Reading a helical binder against an MPN domain, swap by swap

Target, MPN domain-containing protein (possibly one domain of it): MLRLPAAVRTSMVAHAREGAPAEVCGVLAGTHNDQSTASAAARATNAAAAPRSRYELDPGEQLTLMRDLEANGHEVVGFYHSHPRGPPAPSDVDAHEATWVGYSYVIVSLGGDEPVVRSWRWTGERFEREAVRVQD
Starting binder, a 94-residue minibinder: KKKLTKKERREKKKLLRFIAYAILEAKVLLKAIEKQPKGEGQEEVKSQISDLEKAKKTVNEKKKNFPDSKAVSNVAKKFADFLKKVKEEAKKKQ

Structure prediction before any mutation:
């Protein structure tokens, strides 16, 4: 389960809308456990050569961003990216590139009438969908 | 056949996180090497990433009996020490 403050959900959706038709990405921070709380979202740069269909979090930027969040007293709880036209589910490429076992992977889909935010836990072998509890 | 204790689950999470950070640092090193005209050492770093990925899988699969994590931690520590040396060399060449 991922506890997601409404303000953080709103910020991810805003990021996705601002970046469309390109995919956006970022890091989620807060308290990392089986019922993570994502109390903050930090935007990252999509470094992909074809950003309308791919996202790439540069390893150097990812390392710096994660270390900065931890130095400020947060735990990294996961990551997010957007699908401007695609479904709110991870692609085969997302599964192939996932490395952070037990972390949340949030997908913000703009492909339908309303933004859809779903979260998945990487098991080391597959994504397992987890409930998102939006909090005031 | 045993379930992991609370302490063992905490140690497993710590070890998985440590290995994941080591892999990320190795990827940073690999990208730096790929920018060099010769790109020497790429295969060694790719091999170390492969070893770290295998160690991560081994630790992750131990859901019932906690493994001897000392061997896994030693591989990750050796890579962290290697990465520290290469980062120091890269700074001198800037």
């Amino acid at each position: 389960m991922l506890r997601l403050p409404a303000a953080v959900r709103t910020s991810m959706v805003a990021h996705a809308r601002e970046g469309a038709p390109a995919e956006v990405c970022g890091v989620l921070a807060g308290t990392h456990n089986d019922q993570s709380t994502a109390s903050a979202a930090a935007r990252a740069t999509n470094a992909a050569a074809a950003p309308r269909s791919r996202y790439e979090l540069d390893p150097g930027e990812q390392l710096t961003l994660m270390r900065d969040l931890e130095a400020n007293g947060h735990e990294v709880v996961g990551f997010y990216h957007s699908h401007p036209r695609g479904p709110p589910a991870p692609s085969d490429v997302d599964a192939h590139e996932a490395t952070w076992v037990g972390y949340s992977y949030v997908i913000v889909s703009l492909g339908g009438d309303e933004p859809v935010v779903r979260s998945w836990r990487w098991t080391g072998e597959r994504f397992e969908r987890e409930a998102v509890r939006v909090q005031d | 056949k045993k379930k992991l204790t609370k302490k063992e689950r905490r140690e497993k999470k710590k070890l998985l996180r440590f290995i994941a950070y080591a892999i990320l640092e190795a990827k940073v090193l690999l990208k730096a090497i790929e920018k060099q005209p010769k790109g020497e050492g790429q295969e060694e770093v790719k091999s170390q990433i492969s070893d770290l990925e295998k160690a991560k899988k081994t630790v992750n699969e131990k859901k019932k009996n906690f493994p001897d994590s000392k061997a896994v931690s030693n591989v990750a520590k050796k890579f962290a020490d290697f990465l520290k040396k290469v980062k120091e060399e890269a700074k001198k060449k800037q």

The site on the target mixes helices, strands and loops. P59, L63 and M66 offer nonpolar surface on helices, while W100 and V101 do so on a loop beside T99. Charge surrounds them: E56, E70 and E125 are acidic, R67 is basic. In the starting design, helix 1 of the binder covers most of this ground. Its L16 packs on V101, A20 on W100, Y21 on L63, M66 and W100, and L24 on P59, Q62, L63 and W100. Around these, R17 pairs with E70, E25 with R67, and K31 with E56 and D58. Helix 2 adds K56 and N60, which hydrogen-bond to the backbone of T99 and T123. Every structure here, and every verdict on binding, comes from computed models and not from an experiment.

Each variant below is built on the working design, meaning the most favored design so far, and is judged against it.

1. What happens when two nonpolar residues of helix 1 change together, L24R and V28W? L24 packs on P59, Q62, L63 and W100, and V28 packs on P59. The pair is predicted to be strongly harmful, so the working design stays as it is. The model no longer places the binder with any certainty, leaving no new contacts to read. A likely factor is the charge that arginine brings to a largely nonpolar patch, though V28W may share the blame.

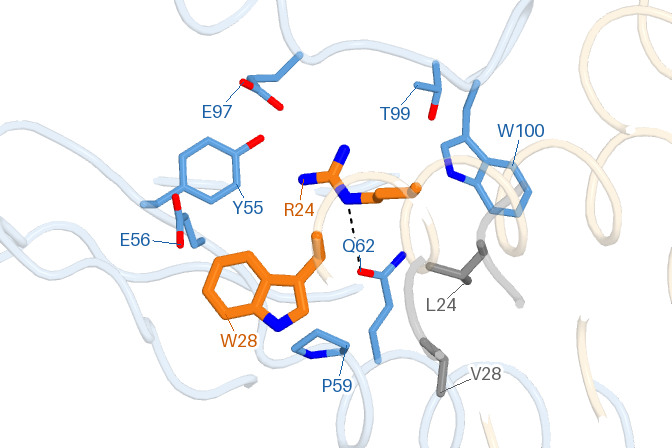
L24R and V28W near P59, Q62 and W100 of the target, with old side chains gray, new ones orange and target residues blue. Each close-up shows one of several predicted models, with close polar atoms joined by dashes; the discussion ignores those that don't recur across predictions.

2. Suppose V28I, E40S and N60E are made at once. V28 packs on P59, E40 has no lasting contact with the target, and N60 hydrogen-bonds to the backbone of T123. Would you keep them? The calculation strongly disfavors this variant, and none of its swaps is kept. I28 actually gains ground, reaching G60 and L63 as well as P59. E60, however, gives up the hydrogen bond and lies against V101, where L16 no longer packs. A charged side chain probably suits nonpolar V101 poorly.

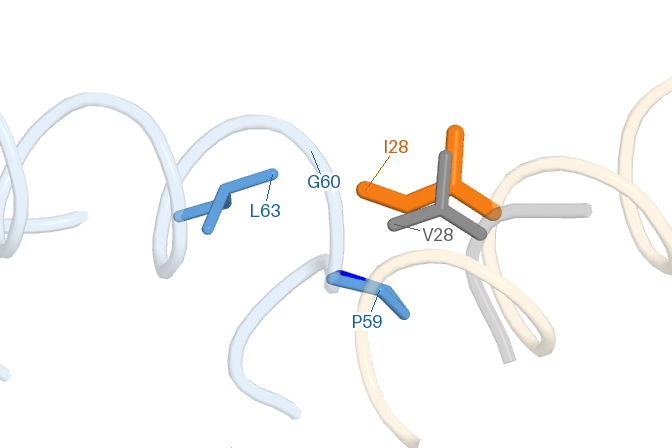
V28I beside P59, G60 and L63 of the target.

3. On helix 2, K56 hydrogen-bonds to the backbone of T99, while N65 makes no steady contact with the target. What do K56M and N65K do? Together they are predicted to be helpful, and both are carried forward. M56 now packs on T99 and V101, I23 of helix 1 also packs on T99, and K31 loses its salt bridge with D58 but keeps the one with E56. K65 still touches nothing on the target. The nonpolar methionine probably matches V101 better than lysine did, but the swaps were not tested apart.

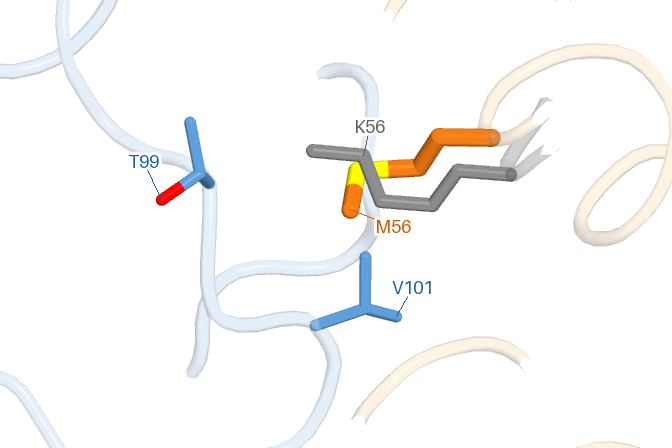
K56M beside T99 and V101 of the target.

4. Now R17H and K31T. R17 forms a salt bridge with E70; K31 forms one with E56 and packs on P59. Can smaller side chains do these jobs? This variant is predicted to be harmful, and the working design is unchanged. H17 keeps a hydrogen bond to E70, but T31 only grazes D58 and P59. I23 also loses T99, while K13 gains a hydrogen bond to the backbone of H32. Threonine is probably too short to replace lysine's contacts, although R17H may contribute.

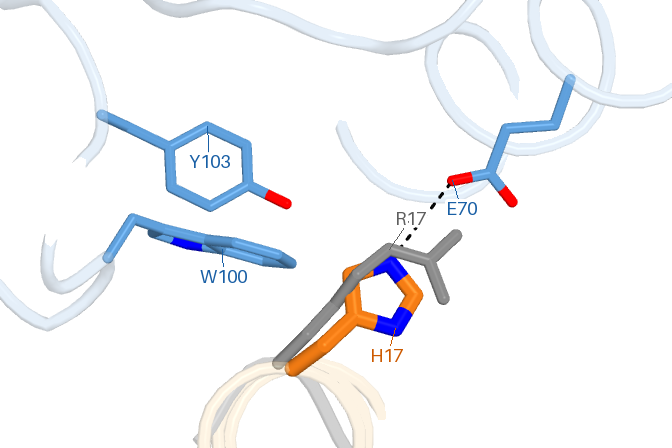
R17H near E70, W100 and Y103 of the target.

5. Y21 packs on L63, M66 and W100 and hydrogen-bonds to E70. L24, its neighbor on helix 1, packs on P59, Q62 and L63. What would you expect of Y21W with L24Q? The calculation disfavors the pair strongly, and neither is adopted. The binder's placement becomes too uncertain to give contacts. Polar glutamine is probably a poor stand-in for leucine on this nonpolar surface, but the larger tryptophan changed at the same time.

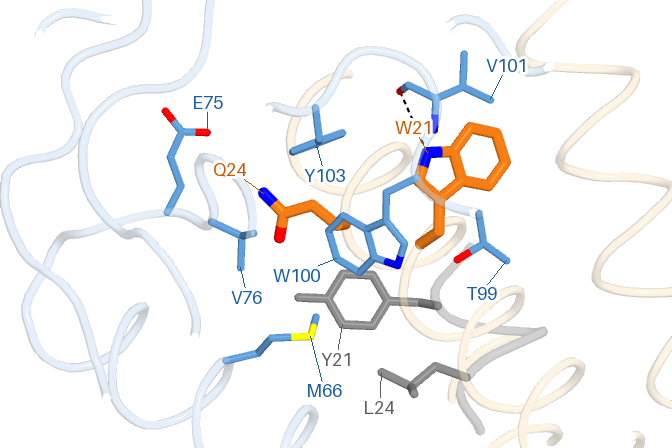
Y21W and L24Q, with M66, T99, W100 and Y103 among the target residues drawn.

6. Neither E61 on helix 2 nor D68 in a loop holds a steady contact with the target. Do E61K and D68E matter? The variant is predicted to be harmless, about level with the working design, which stays in place. K61 comes only marginally near E125, and E68 still meets nothing. Opposite charges attract, but so slight an approach probably adds little.

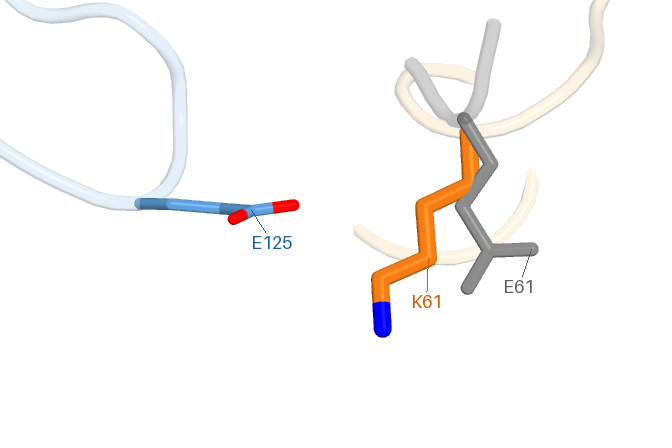
E61K near E125 of the target.

7. Could helix 1 take L24Q, E25L and V28L together? L24 packs on P59, Q62 and L63; E25 packs on L63 and pairs with R67; V28 packs on P59. The result is predicted to be strongly harmful, and all three are dropped. Again the model settles on no reliable placement. Glutamine's polarity at position 24 is a plausible cause, as is the loss of E25's charge opposite R67, and the variant cannot separate them.

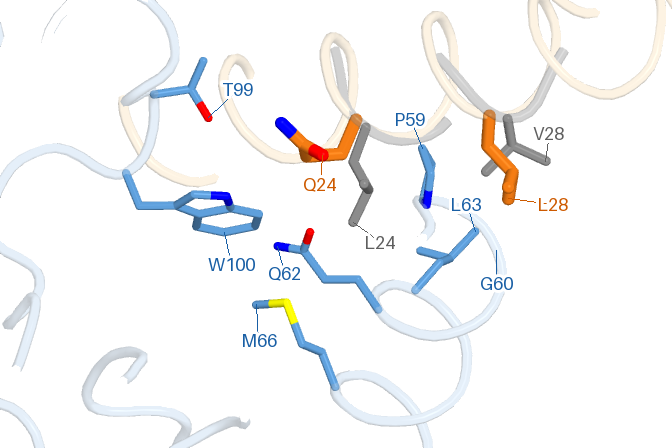
L24Q and V28L, with the variant laid onto the earlier design's pose, near P59, L63 and W100 of the target.

8. Consider R17L, V28I and K31S. R17 pairs with E70, V28 packs on P59, and K31 both pairs with E56 and packs on P59. Does the interface hold? The calculation strongly disfavors this one, so the working design remains. The binder shifts on the target. L17 scarcely meets E70 and Y103, and S31 meets nothing steadily, though I28 spans P59, G60 and L63. Y21 loses W100, L16 loses V101 and E25 loses L63; K13 gains a salt bridge with E75, L24 gains W100 and K27 a hydrogen bond to T99. Short serine probably cannot keep lysine's hold on P59.

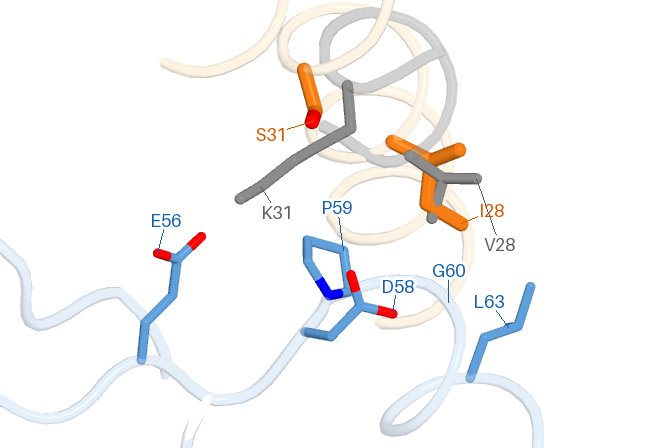
V28I and K31S near E56, D58, P59, G60 and L63 of the target.

9. A20 packs on W100, I23 on T99, and M56 on T99 and V101. How do A20I, I23H and M56A fare as a set? They are predicted to be strongly harmful, and none is kept. I20 reaches Y103 as well as W100, and H23 touches both T99 and W100, yet A56 only brushes V101. L16 loses V101 and Y21 loses W100, while K13 gains contacts with H32 and E75. Alanine's small size probably explains the thinner contact from position 56; what each swap costs is unresolved.

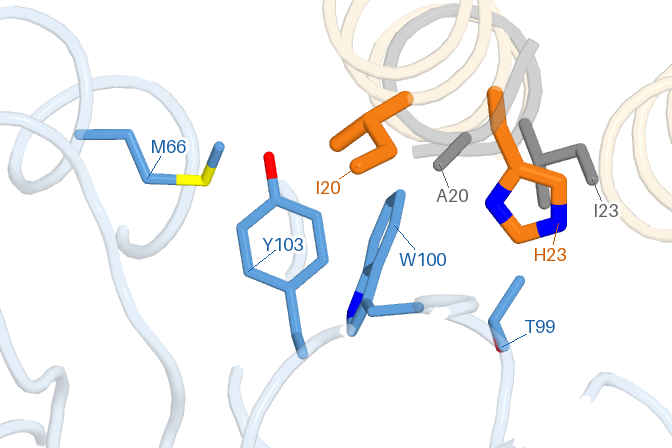
A20I and I23H near M66, T99, W100 and Y103 of the target.

10. What of two residues that never settle against the target, A22 on helix 1 and F82 on helix 3, changed by A22S and F82Y? The variant is predicted to be harmless, with no real change, and the working design stands. S22 and Y82 remain out of contact, which probably explains the flat result. K62 does end up near R126, a pairing of like charges, without visible cost.

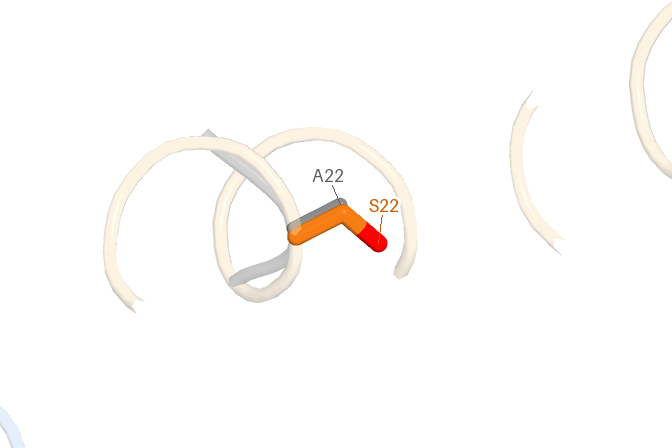
A22S, with no target residue close enough to be drawn.

11. Next come R17Q, I23F and E25Q. R17 pairs with E70, I23 packs on T99, and E25 packs on L63 and pairs with R67. What follows when two charges go and an aromatic ring arrives? The calculation favors the variant, and all three swaps join the working design. Q17 turns to Y103, packing on it and hydrogen-bonding to it. F23 stays on T99, and Q25 hardly meets L63 or R67. L24 regains W100, V28 adds L63 and K70 packs on E125, though M56 loses T99 and V101, and N60 loses T123. Uncharged glutamine may suit Y103 well, but no single swap can claim the gain.

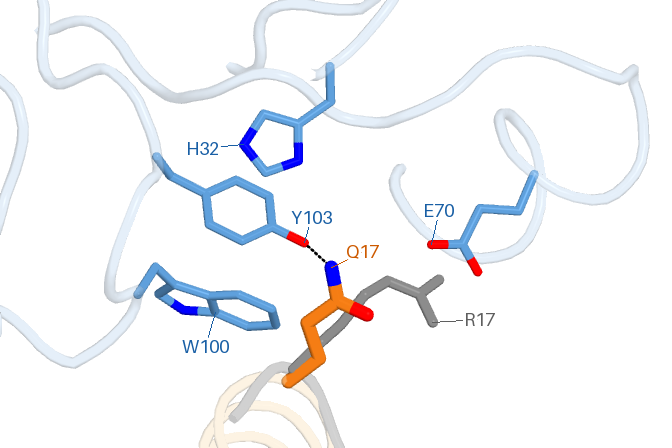
R17Q near H32, E70, W100 and Y103 of the target.

12. In the updated design, Q17 packs on and hydrogen-bonds to Y103. Y21 still packs on L63, M66 and W100 and hydrogen-bonds to E70, and V28 packs on P59 and L63. Does Q17L, Y21D and V28I upset this? It is predicted to be harmless, roughly a tie, and the working design is retained. D21 barely meets W100, and L24 loses that residue, but L17 packs on W100 and Y103, and I28 covers P59, G60 and L63. The extra nonpolar contact may offset what Y21 gave.

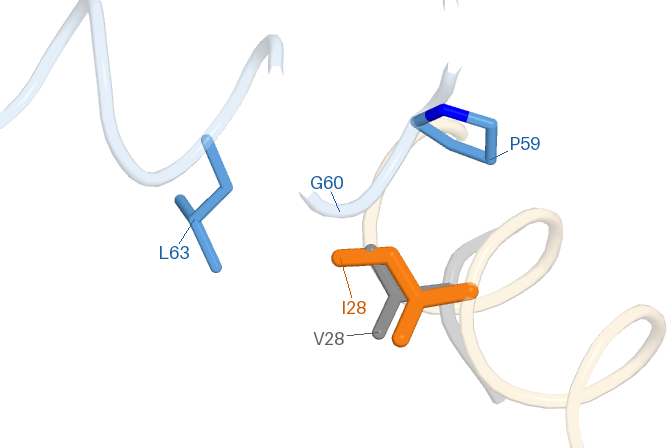
V28I beside P59, G60 and L63 of the target.

13. L16 packs on V101, Q25 only skims L63 and R67, and N74 on helix 3 hydrogen-bonds to the backbone of G124. What do L16Y, Q25M and N74P bring? Harm, according to the prediction, so none is adopted. Y16 still packs on V101 and M25 now packs on L63, but P74 merely skirts G124 and E125. V28 loses L63 and K70 loses E125. Proline's side chain cannot make asparagine's hydrogen bond, a likely part of the cost.

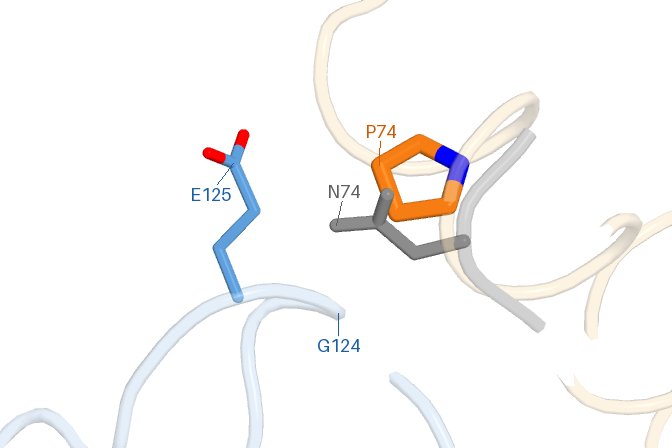
N74P near G124 and E125 of the target.

14. K27 packs on P59 from helix 1, while F82 on helix 3 has no steady target contact. Is there a price for K27Q and F82W? The pair is predicted to be harmless, and the working design does not change. Q27 still packs on P59 and W82 stays clear of the target. L24 loses W100, V75 loses T99 and K78 loses its hydrogen bond to the backbone of A95. The contact kept at P59 suggests that position 27 does not depend on lysine's charge.

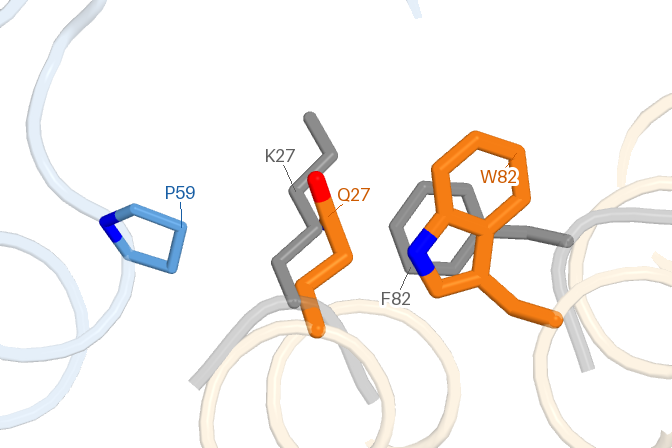
K27Q and F82W, with P59 of the target drawn.

15. F23 packs on T99; K31 pairs with E56 and packs on P59. What if F23L comes with K31E, which reverses a charge beside acidic residues? Perhaps surprisingly, the calculation finds it harmless, close to even, and the working design is kept. L23 still packs on T99. E31 sits near E56 and D58, like charges all, yet still packs on P59, and that retained packing may offset the repulsion. K78 loses A95 here too.

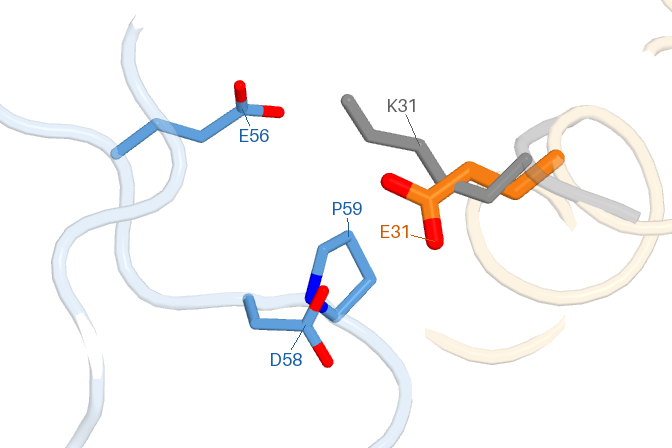
K31E near E56, D58 and P59 of the target.

16. Now L16I, F23S and K27M. L16 packs on V101, F23 on T99 and K27 on P59. Which contacts survive, and does it matter? The variant is predicted to be strongly harmful and is set aside. I16 holds V101 and M27 holds P59, but S23 has no steady contact. V75 loses T99 and K78 loses A95, as they also did in variant 14 without harm. Small, polar serine is probably a poor replacement for phenylalanine, though the other swaps are not cleared.

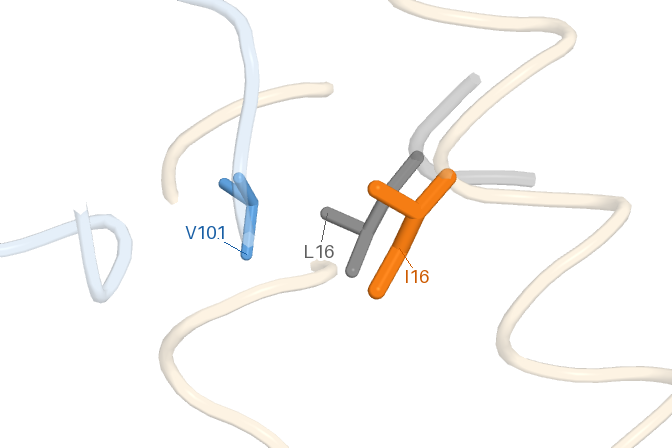
L16I beside V101 of the target.

17. What does Q17R do alongside F82I? Q17 packs on and hydrogen-bonds to Y103, and F82 has no steady contact with the target. The calculation strongly disfavors the pair, and the working design is left alone. No dependable placement emerges. The contacts do not explain why, since the starting design carried R17 paired with E70. Isoleucine lacks the aromatic ring that Y82 and W82 both kept, so a fault within the binder is possible but unproven.

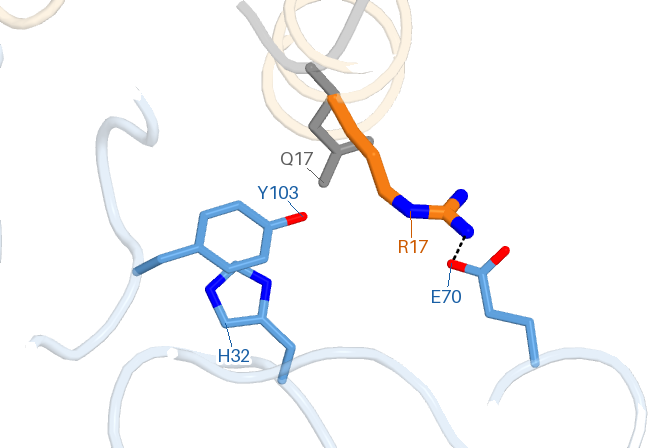
Q17R near H32, E70 and Y103 of the target.

The most favored design is therefore the one reached at variant 11, carrying R17Q, I23F, E25Q, K56M and N65K. It is predicted to be far better than the start, and its modelled interface is confident.

Final binder: KKKLTKKERREKKKLLQFIAYAFLQAKVLLKAIEKQPKGEGQEEVKSQISDLEKAMKTVNEKKKKFPDSKAVSNVAKKFADFLKKVKEEAKKKQ

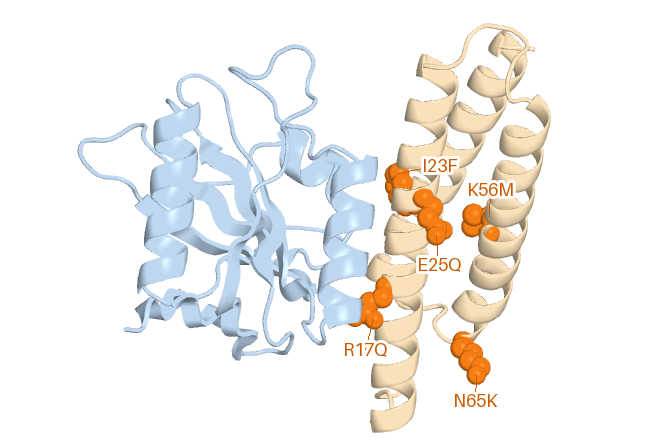
The whole final complex, target pale blue and binder pale orange, with side chains that differ from the start as orange spheres.

What does this target want from a binder? The predictions favor a mostly nonpolar face on helix 1. Position 24 meets P59, Q62, L63 and W100 and looks best as leucine: each variant with a polar or charged residue there fared badly, always with other swaps present. Position 23, facing T99, appears to want a nonpolar side chain; phenylalanine and leucine were tolerated, while histidine and serine came with large losses. Leucine at 16 is the safest choice against V101, since tyrosine and isoleucine kept the contact but appeared in disfavored sets. Valine at 28 serves P59 and L63, and isoleucine's verdict depended on its companions.

Around that face, the needs are less strict. Position 17 works as glutamine or leucine near Y103 in the later design. Position 31 should be long enough to pack on P59: lysine and even glutamate manage it, whereas threonine and serine do not. Y21 makes many contacts, yet its loss was once offset, so it is useful but not proven essential. On helix 3, N74 and K78 hydrogen-bond to the target's backbone, and proline at 74 is best avoided. Above all, contacts alone do not settle the matter, because several disfavored variants kept or gained them.